The binder covers a surface of helices and loops on a bacterial PIN domain-containing protein, where a hydrophobic patch lies beside a polar loop.

Target sequence: MIVLDASALLTLLYQEPGHEVVSAHFPDCCISTVNLTEVVSRFVRDGHASQPVWQKLKATSIEFVPFSVEQAILASHLLSRTQPYGLSLADRACIALALLRGAPALTADRAWSQVQVGVTICTIR

Starting minibinder, 65 residues: MTLRERVKALLDELRAEGVDVTPEVARRVGEIRGQPPPPVFMADEEELEIALAIAEEERRRVRRR

The binder's first helix meets target Q15, P17 and H19. Its long loop runs past target G47 and H48 and sets F41 and M42 against target L13, F43, V53, K56 and L57. All structures and outcomes here come from computational prediction, with nothing measured at the bench. Each step makes replacements in the parent, the best binder so far.

Step 1 changes T to H at position 22 and F to L at position 41, and the modelled interface deteriorates sharply. Binder T22, in the second helix, only grazes target Y14 and Q15, while F41 rests against target L13, K56 and L57. Leucine may fill that patch less well, but the variant cannot be placed reliably.

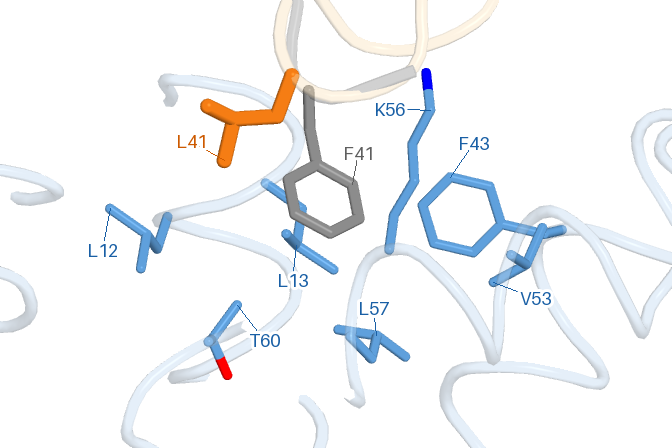
F to L at position 41, with the old side chain gray, the new one orange and target residues, including L13, K56 and L57, blue. Throughout, dashed lines are the polar contacts of just the one model drawn; the description keeps to bonds found in a majority of the models.

In step 2, P to Y at position 36 with V to T at position 40 is predicted to be damaging. In the binder loop, P36 lies against target G47 and V40 brushes target Q15. The new arrangement is uncertain, though losing proline may loosen the loop.

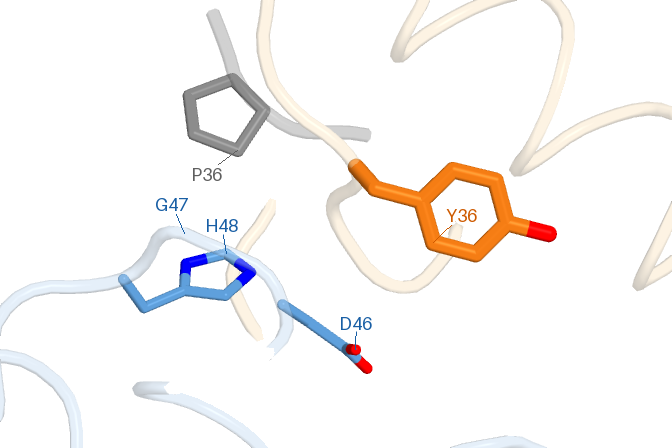
P to Y at position 36, beside target D46, G47 and H48.

Step 3, D to L at position 12 and P to M at position 39, is predicted to be very damaging. Binder D12 hydrogen-bonds to target Q15 and H19, and P39 sits against target Y14 and F43. No dependable pose emerges, but a leucine side chain cannot supply those hydrogen bonds.

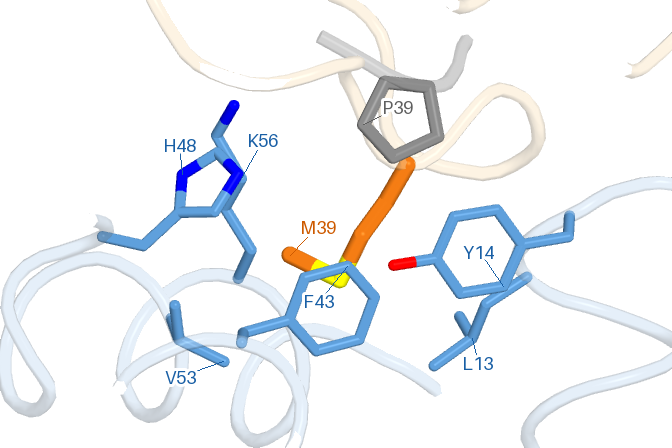
P to M at position 39, with target Y14, F43 and H48.

Step 4 brings E to A at position 17 and P to I at position 38, and the modelled interface improves. Binder position 17, in the first helix, has no lasting contact before or after, and I38 gives up proline's faint touch on target H48. Binder P36 now reaches target D46, so the loop may settle differently. Both replacements are carried forward.

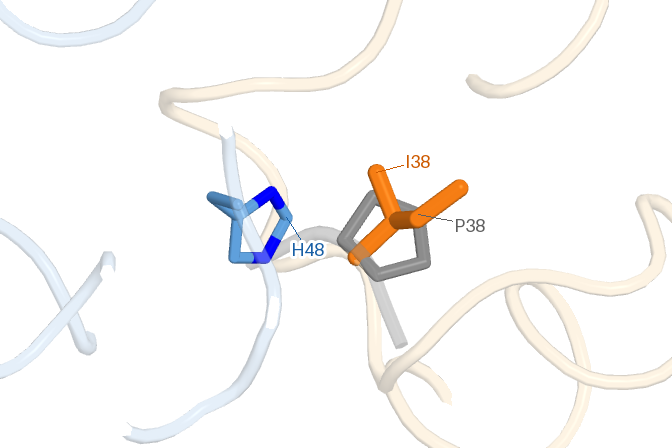
P to I at position 38, near target H48.

With D to E at position 12 and A to L at position 43, step 5 makes the modelled interface deteriorate greatly. In the parent, D12 bonds to target Q15 and H19, while loop residue A43 skims target K56. Glutamate keeps the charge but may be too long, or leucine may crowd the loop. The pose is too uncertain to tell.

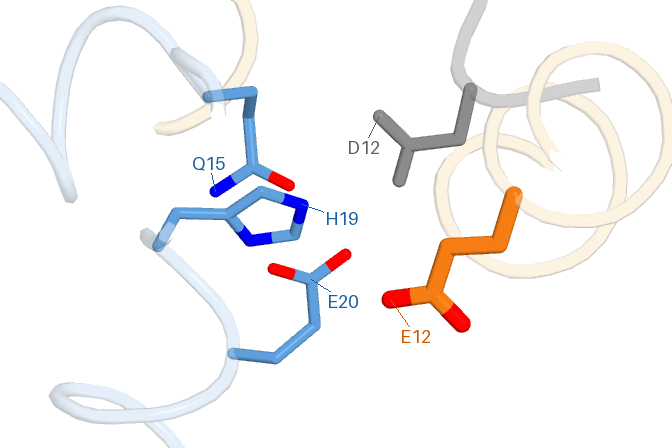
D to E at position 12, with target Q15, H19 and E20.

Step 6 pairs D to N at position 12 with M to F at position 42 and is predicted to be severely damaging. Binder M42 nestles among target F43, P52, V53 and K56, where a rigid ring may fit less easily than a flexible chain. Asparagine also removes the charge beside target H19. The variant's contacts are unresolved.

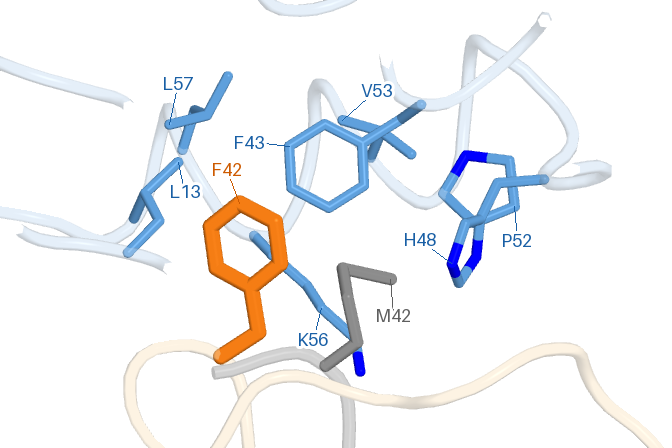
M to F at position 42, amid target F43, P52, V53 and K56.

The modelled interface deteriorates steeply in step 7, with D to T at position 12 and P to V at position 36. These replacements alter both a hydrogen-bonding partner of target Q15 and H19 and the proline lying along target D46, G47 and H48. Either could matter, and the binder finds no convincing position.

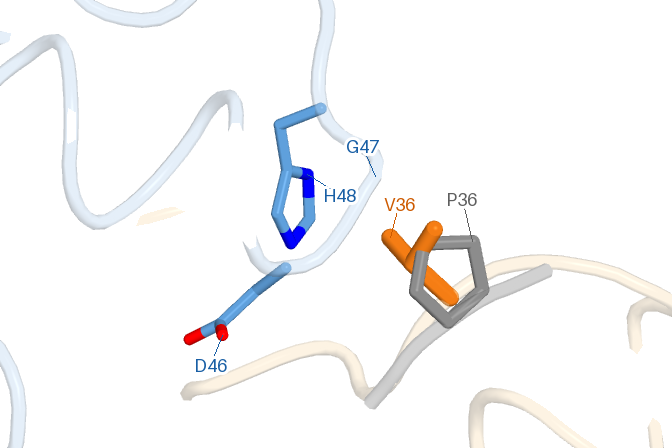
P to V at position 36, laid onto the earlier design's pose, with target D46, G47 and H48.

Step 8, K to E at position 8 and I to V at position 38, is predicted to be damaging. Binder E8 keeps lysine's backbone hydrogen bond and packing with target Q15, and V38, like isoleucine, holds no steady contact. Binder P36 slips off target D46 and H48 as M42 gains target H48, suggesting a less favorable seating of the loop.

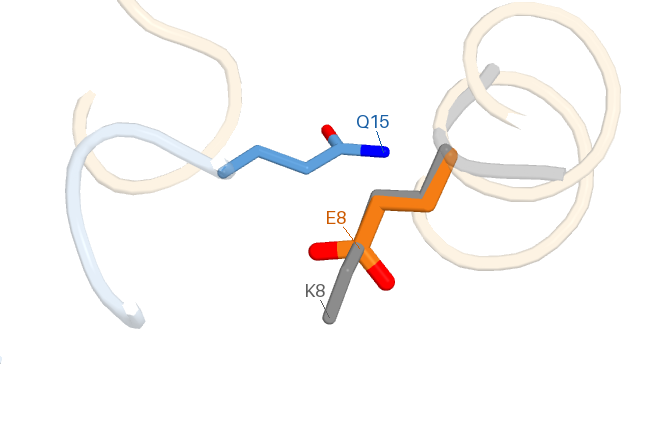
K to E at position 8, beside target Q15.

In step 9, R to N at position 15 and I to S at position 38 make the modelled interface deteriorate markedly. Binder R15 reaches from the first helix to bond with the backbone of target Q15 and lean on target P17. Asparagine is probably too short for this, and serine may slacken the loop, although no trustworthy pose shows either effect.

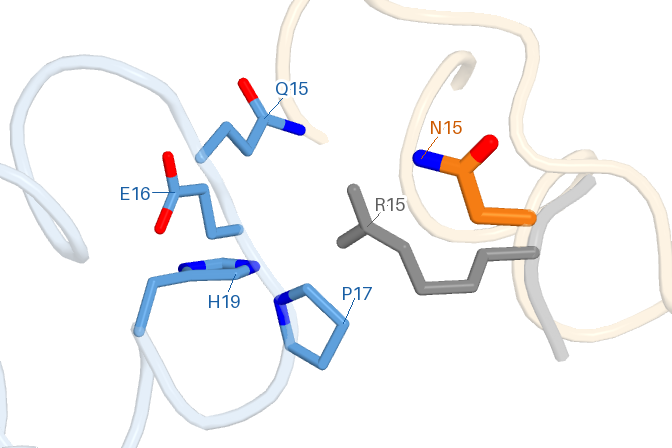
R to N at position 15, with target Q15, E16 and P17.

Step 10 combines K to E at position 8 with T to V at position 22 and is predicted to be advantageous. Binder position 8 keeps its contacts. Valine, with a methyl in place of threonine's hydroxyl, packs against target Q15, which threonine only grazed. That packing plausibly helps, since the same glutamate accompanies a loss in step 8, but neither replacement is tested alone. Both enter the parent.

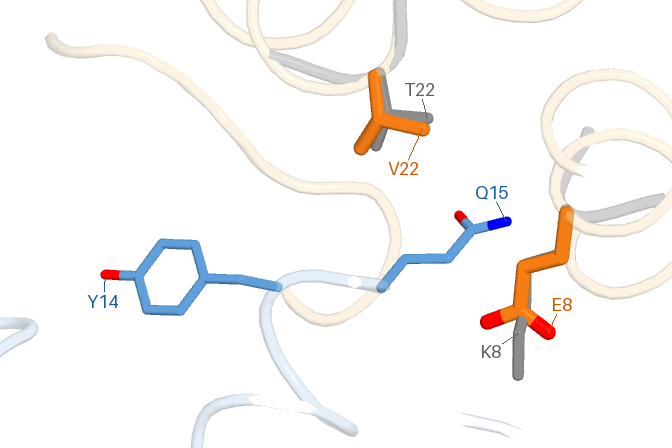
K to E at position 8 and T to V at position 22, with target Y14 and Q15.

For step 11, P to R at position 37 and F to I at position 41, the predicted damage is large. Binder R37 loses proline's backbone hydrogen bond to target H48. It gains packing with target Y14 and a salt bridge to target D46, but approaches the positive target R42. Binder I41 retains only target L13, M42 leaves target K56, and L11 leaves target Q15. The salt bridge apparently cannot offset these losses.

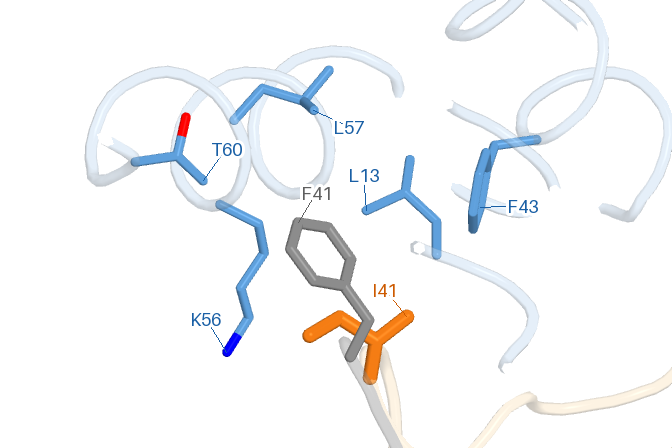
F to I at position 41, with target L13, K56 and L57.

Step 12 changes L to I at position 11 and E to V at position 58, and the modelled interface deteriorates badly. Binder I11 still touches target Q15, but V22 no longer does. Position 58, in the binder's third helix, has no steady contact either way. Both new side chains branch near the backbone, which may unsettle their helices.

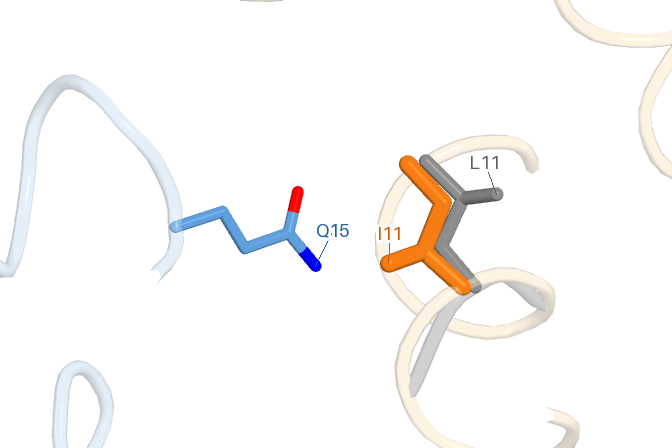
L to I at position 11, beside target Q15.

E to Y at position 8 and P to E at position 37, in step 13, are predicted to be highly damaging. The parent's residues make backbone hydrogen bonds to target Q15 and H48, respectively. With no reliable pose, the cause stays open, though glutamate could be repelled by target D46.

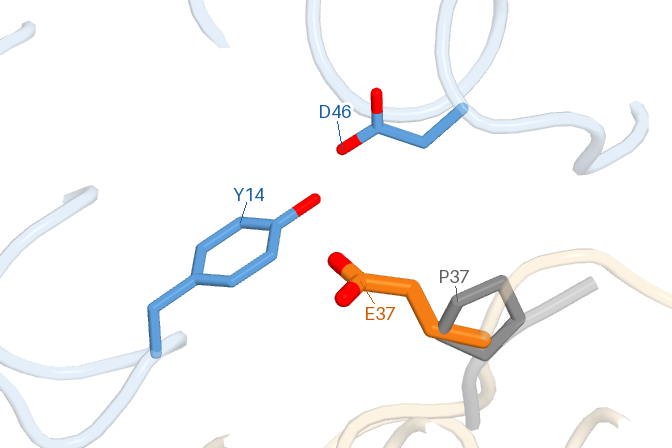
P to E at position 37, near target Y14 and D46.

Step 14 introduces D to T at position 12 and R to P at position 15, and the modelled interface deteriorates strongly. Binder T12 holds target H19 but drops the bond to target Q15. Proline loses arginine's contacts with target Q15, E16 and P17 and may distort the helix. New packing between binder F41 and target F43 evidently does not compensate.

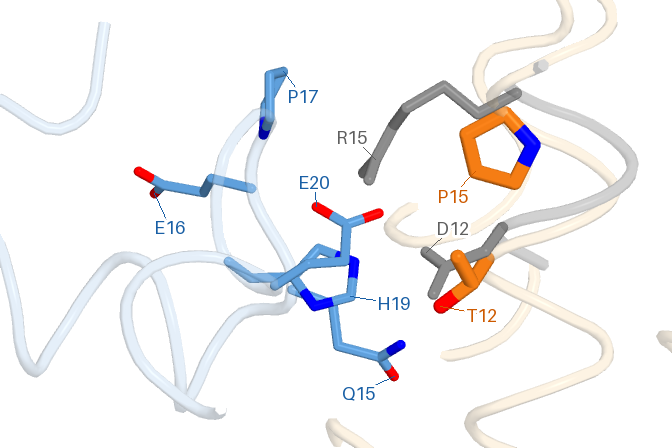
D to T at position 12 and R to P at position 15, with target Q15, P17 and H19.

Heavy damage is predicted for step 15, E to D at position 8 and P to N at position 37. Whether their backbone bonds to target Q15 and H48 survive is unclear, as the placement is doubtful. Aspartate suits helices less than glutamate does, and asparagine lacks proline's stiffness, so either may disturb the backbone.

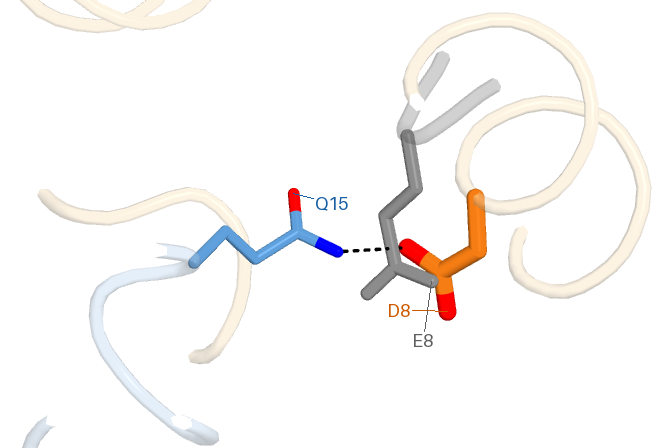
E to D at position 8, beside target Q15.

In step 16, with E to Y at position 8 and I to T at position 38, the modelled interface deteriorates sharply. Binder Y8 still lies against target Q15, but its backbone bond is gone. Target Q15 also loses binder L11 and its bond to binder D12, while R15 leaves target E16. The bulky ring may displace the helix, outweighing the packing that binder T38 and P39 gain with target H48 and F43.

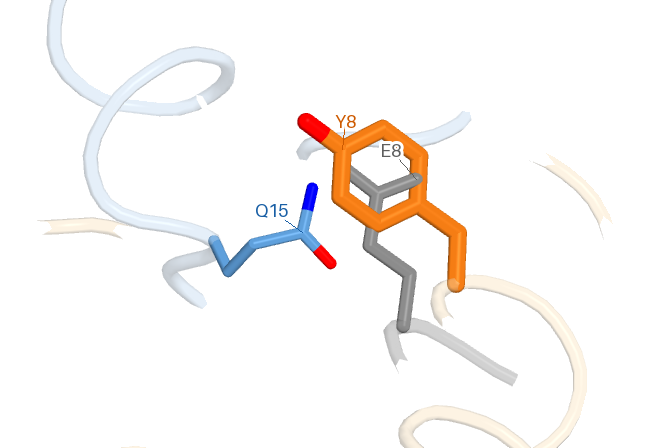
E to Y at position 8, next to target Q15.

Step 17, E to K at position 8 and L to F at position 11, is predicted to be very damaging. Both positions keep their contacts with target Q15, yet binder V22 loses that residue and R15 loses target E16. Since lysine served in earlier parents, crowding by phenylalanine is a plausible but untested cause.

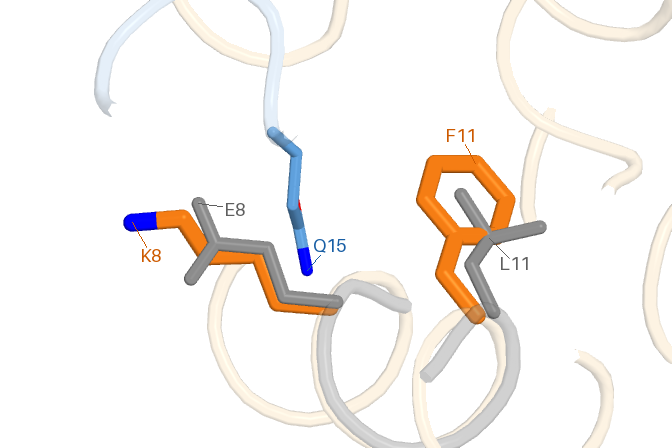
E to K at position 8 and L to F at position 11, around target Q15.

Step 18 makes D to N at position 12 and R to D at position 15, and the modelled interface deteriorates greatly. Binder N12 preserves the hydrogen bonds but stops packing against target H19. Binder D15 loses arginine's contacts, presumably because it is short and shares the charge of target E16. Binder F41 gains target F43, without rescuing the design.

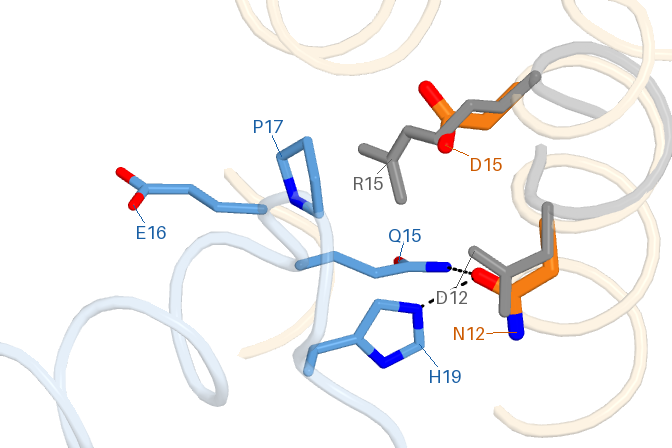
D to N at position 12 and R to D at position 15, with target Q15, E16 and H19.

In step 19, E to D at position 47 and I to L at position 54 are predicted to be advantageous. Both lie in the binder's third helix and make no steady target contact before or after, so their contacts do not explain the gain. Both are kept.

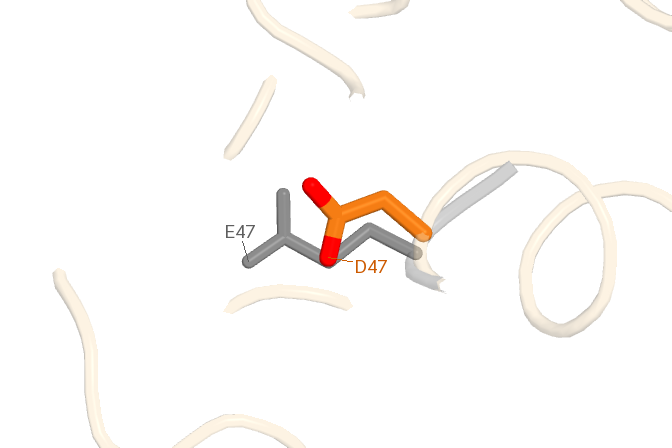
E to D at position 47, with no target residue close enough to be drawn.

The design from step 19 is the best overall, with a confidently modelled interface that is greatly improved over the start. Its new residues are E8, A17, V22, I38, D47 and L54.

Final sequence: MTLRERVEALLDELRAAGVDVVPEVARRVGEIRGQPPIPVFMADEEDLEIALALAEEERRRVRRR

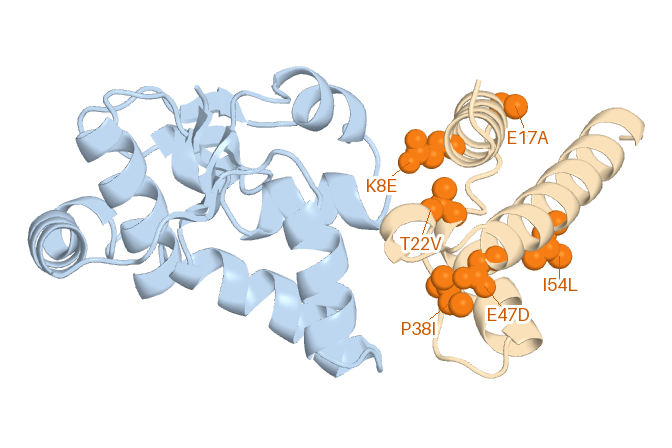
The whole final complex, with the target pale blue, the binder pale orange and side chains that differ from the start as orange spheres.

The predictions favor a binder that surrounds target Q15, with a backbone hydrogen bond from position 8 and modest aliphatic side chains, L11 and V22, packed alongside. Aspartate at position 12 bridges target Q15 and H19, and a long arginine at position 15 reaches the backbone of target Q15 and lies along E16 and P17. In the binder loop, they favor prolines at positions 36, 37 and 39, isoleucine at 38, and an aromatic F41 and flexible M42 on the hydrophobic patch.

Because replacements come in pairs, blame for any single one is tentative. The predictions nonetheless argue against aromatic rings at binder positions 8, 11 and 42, smaller side chains at 15 and 41, and giving up D12 or the contacting prolines.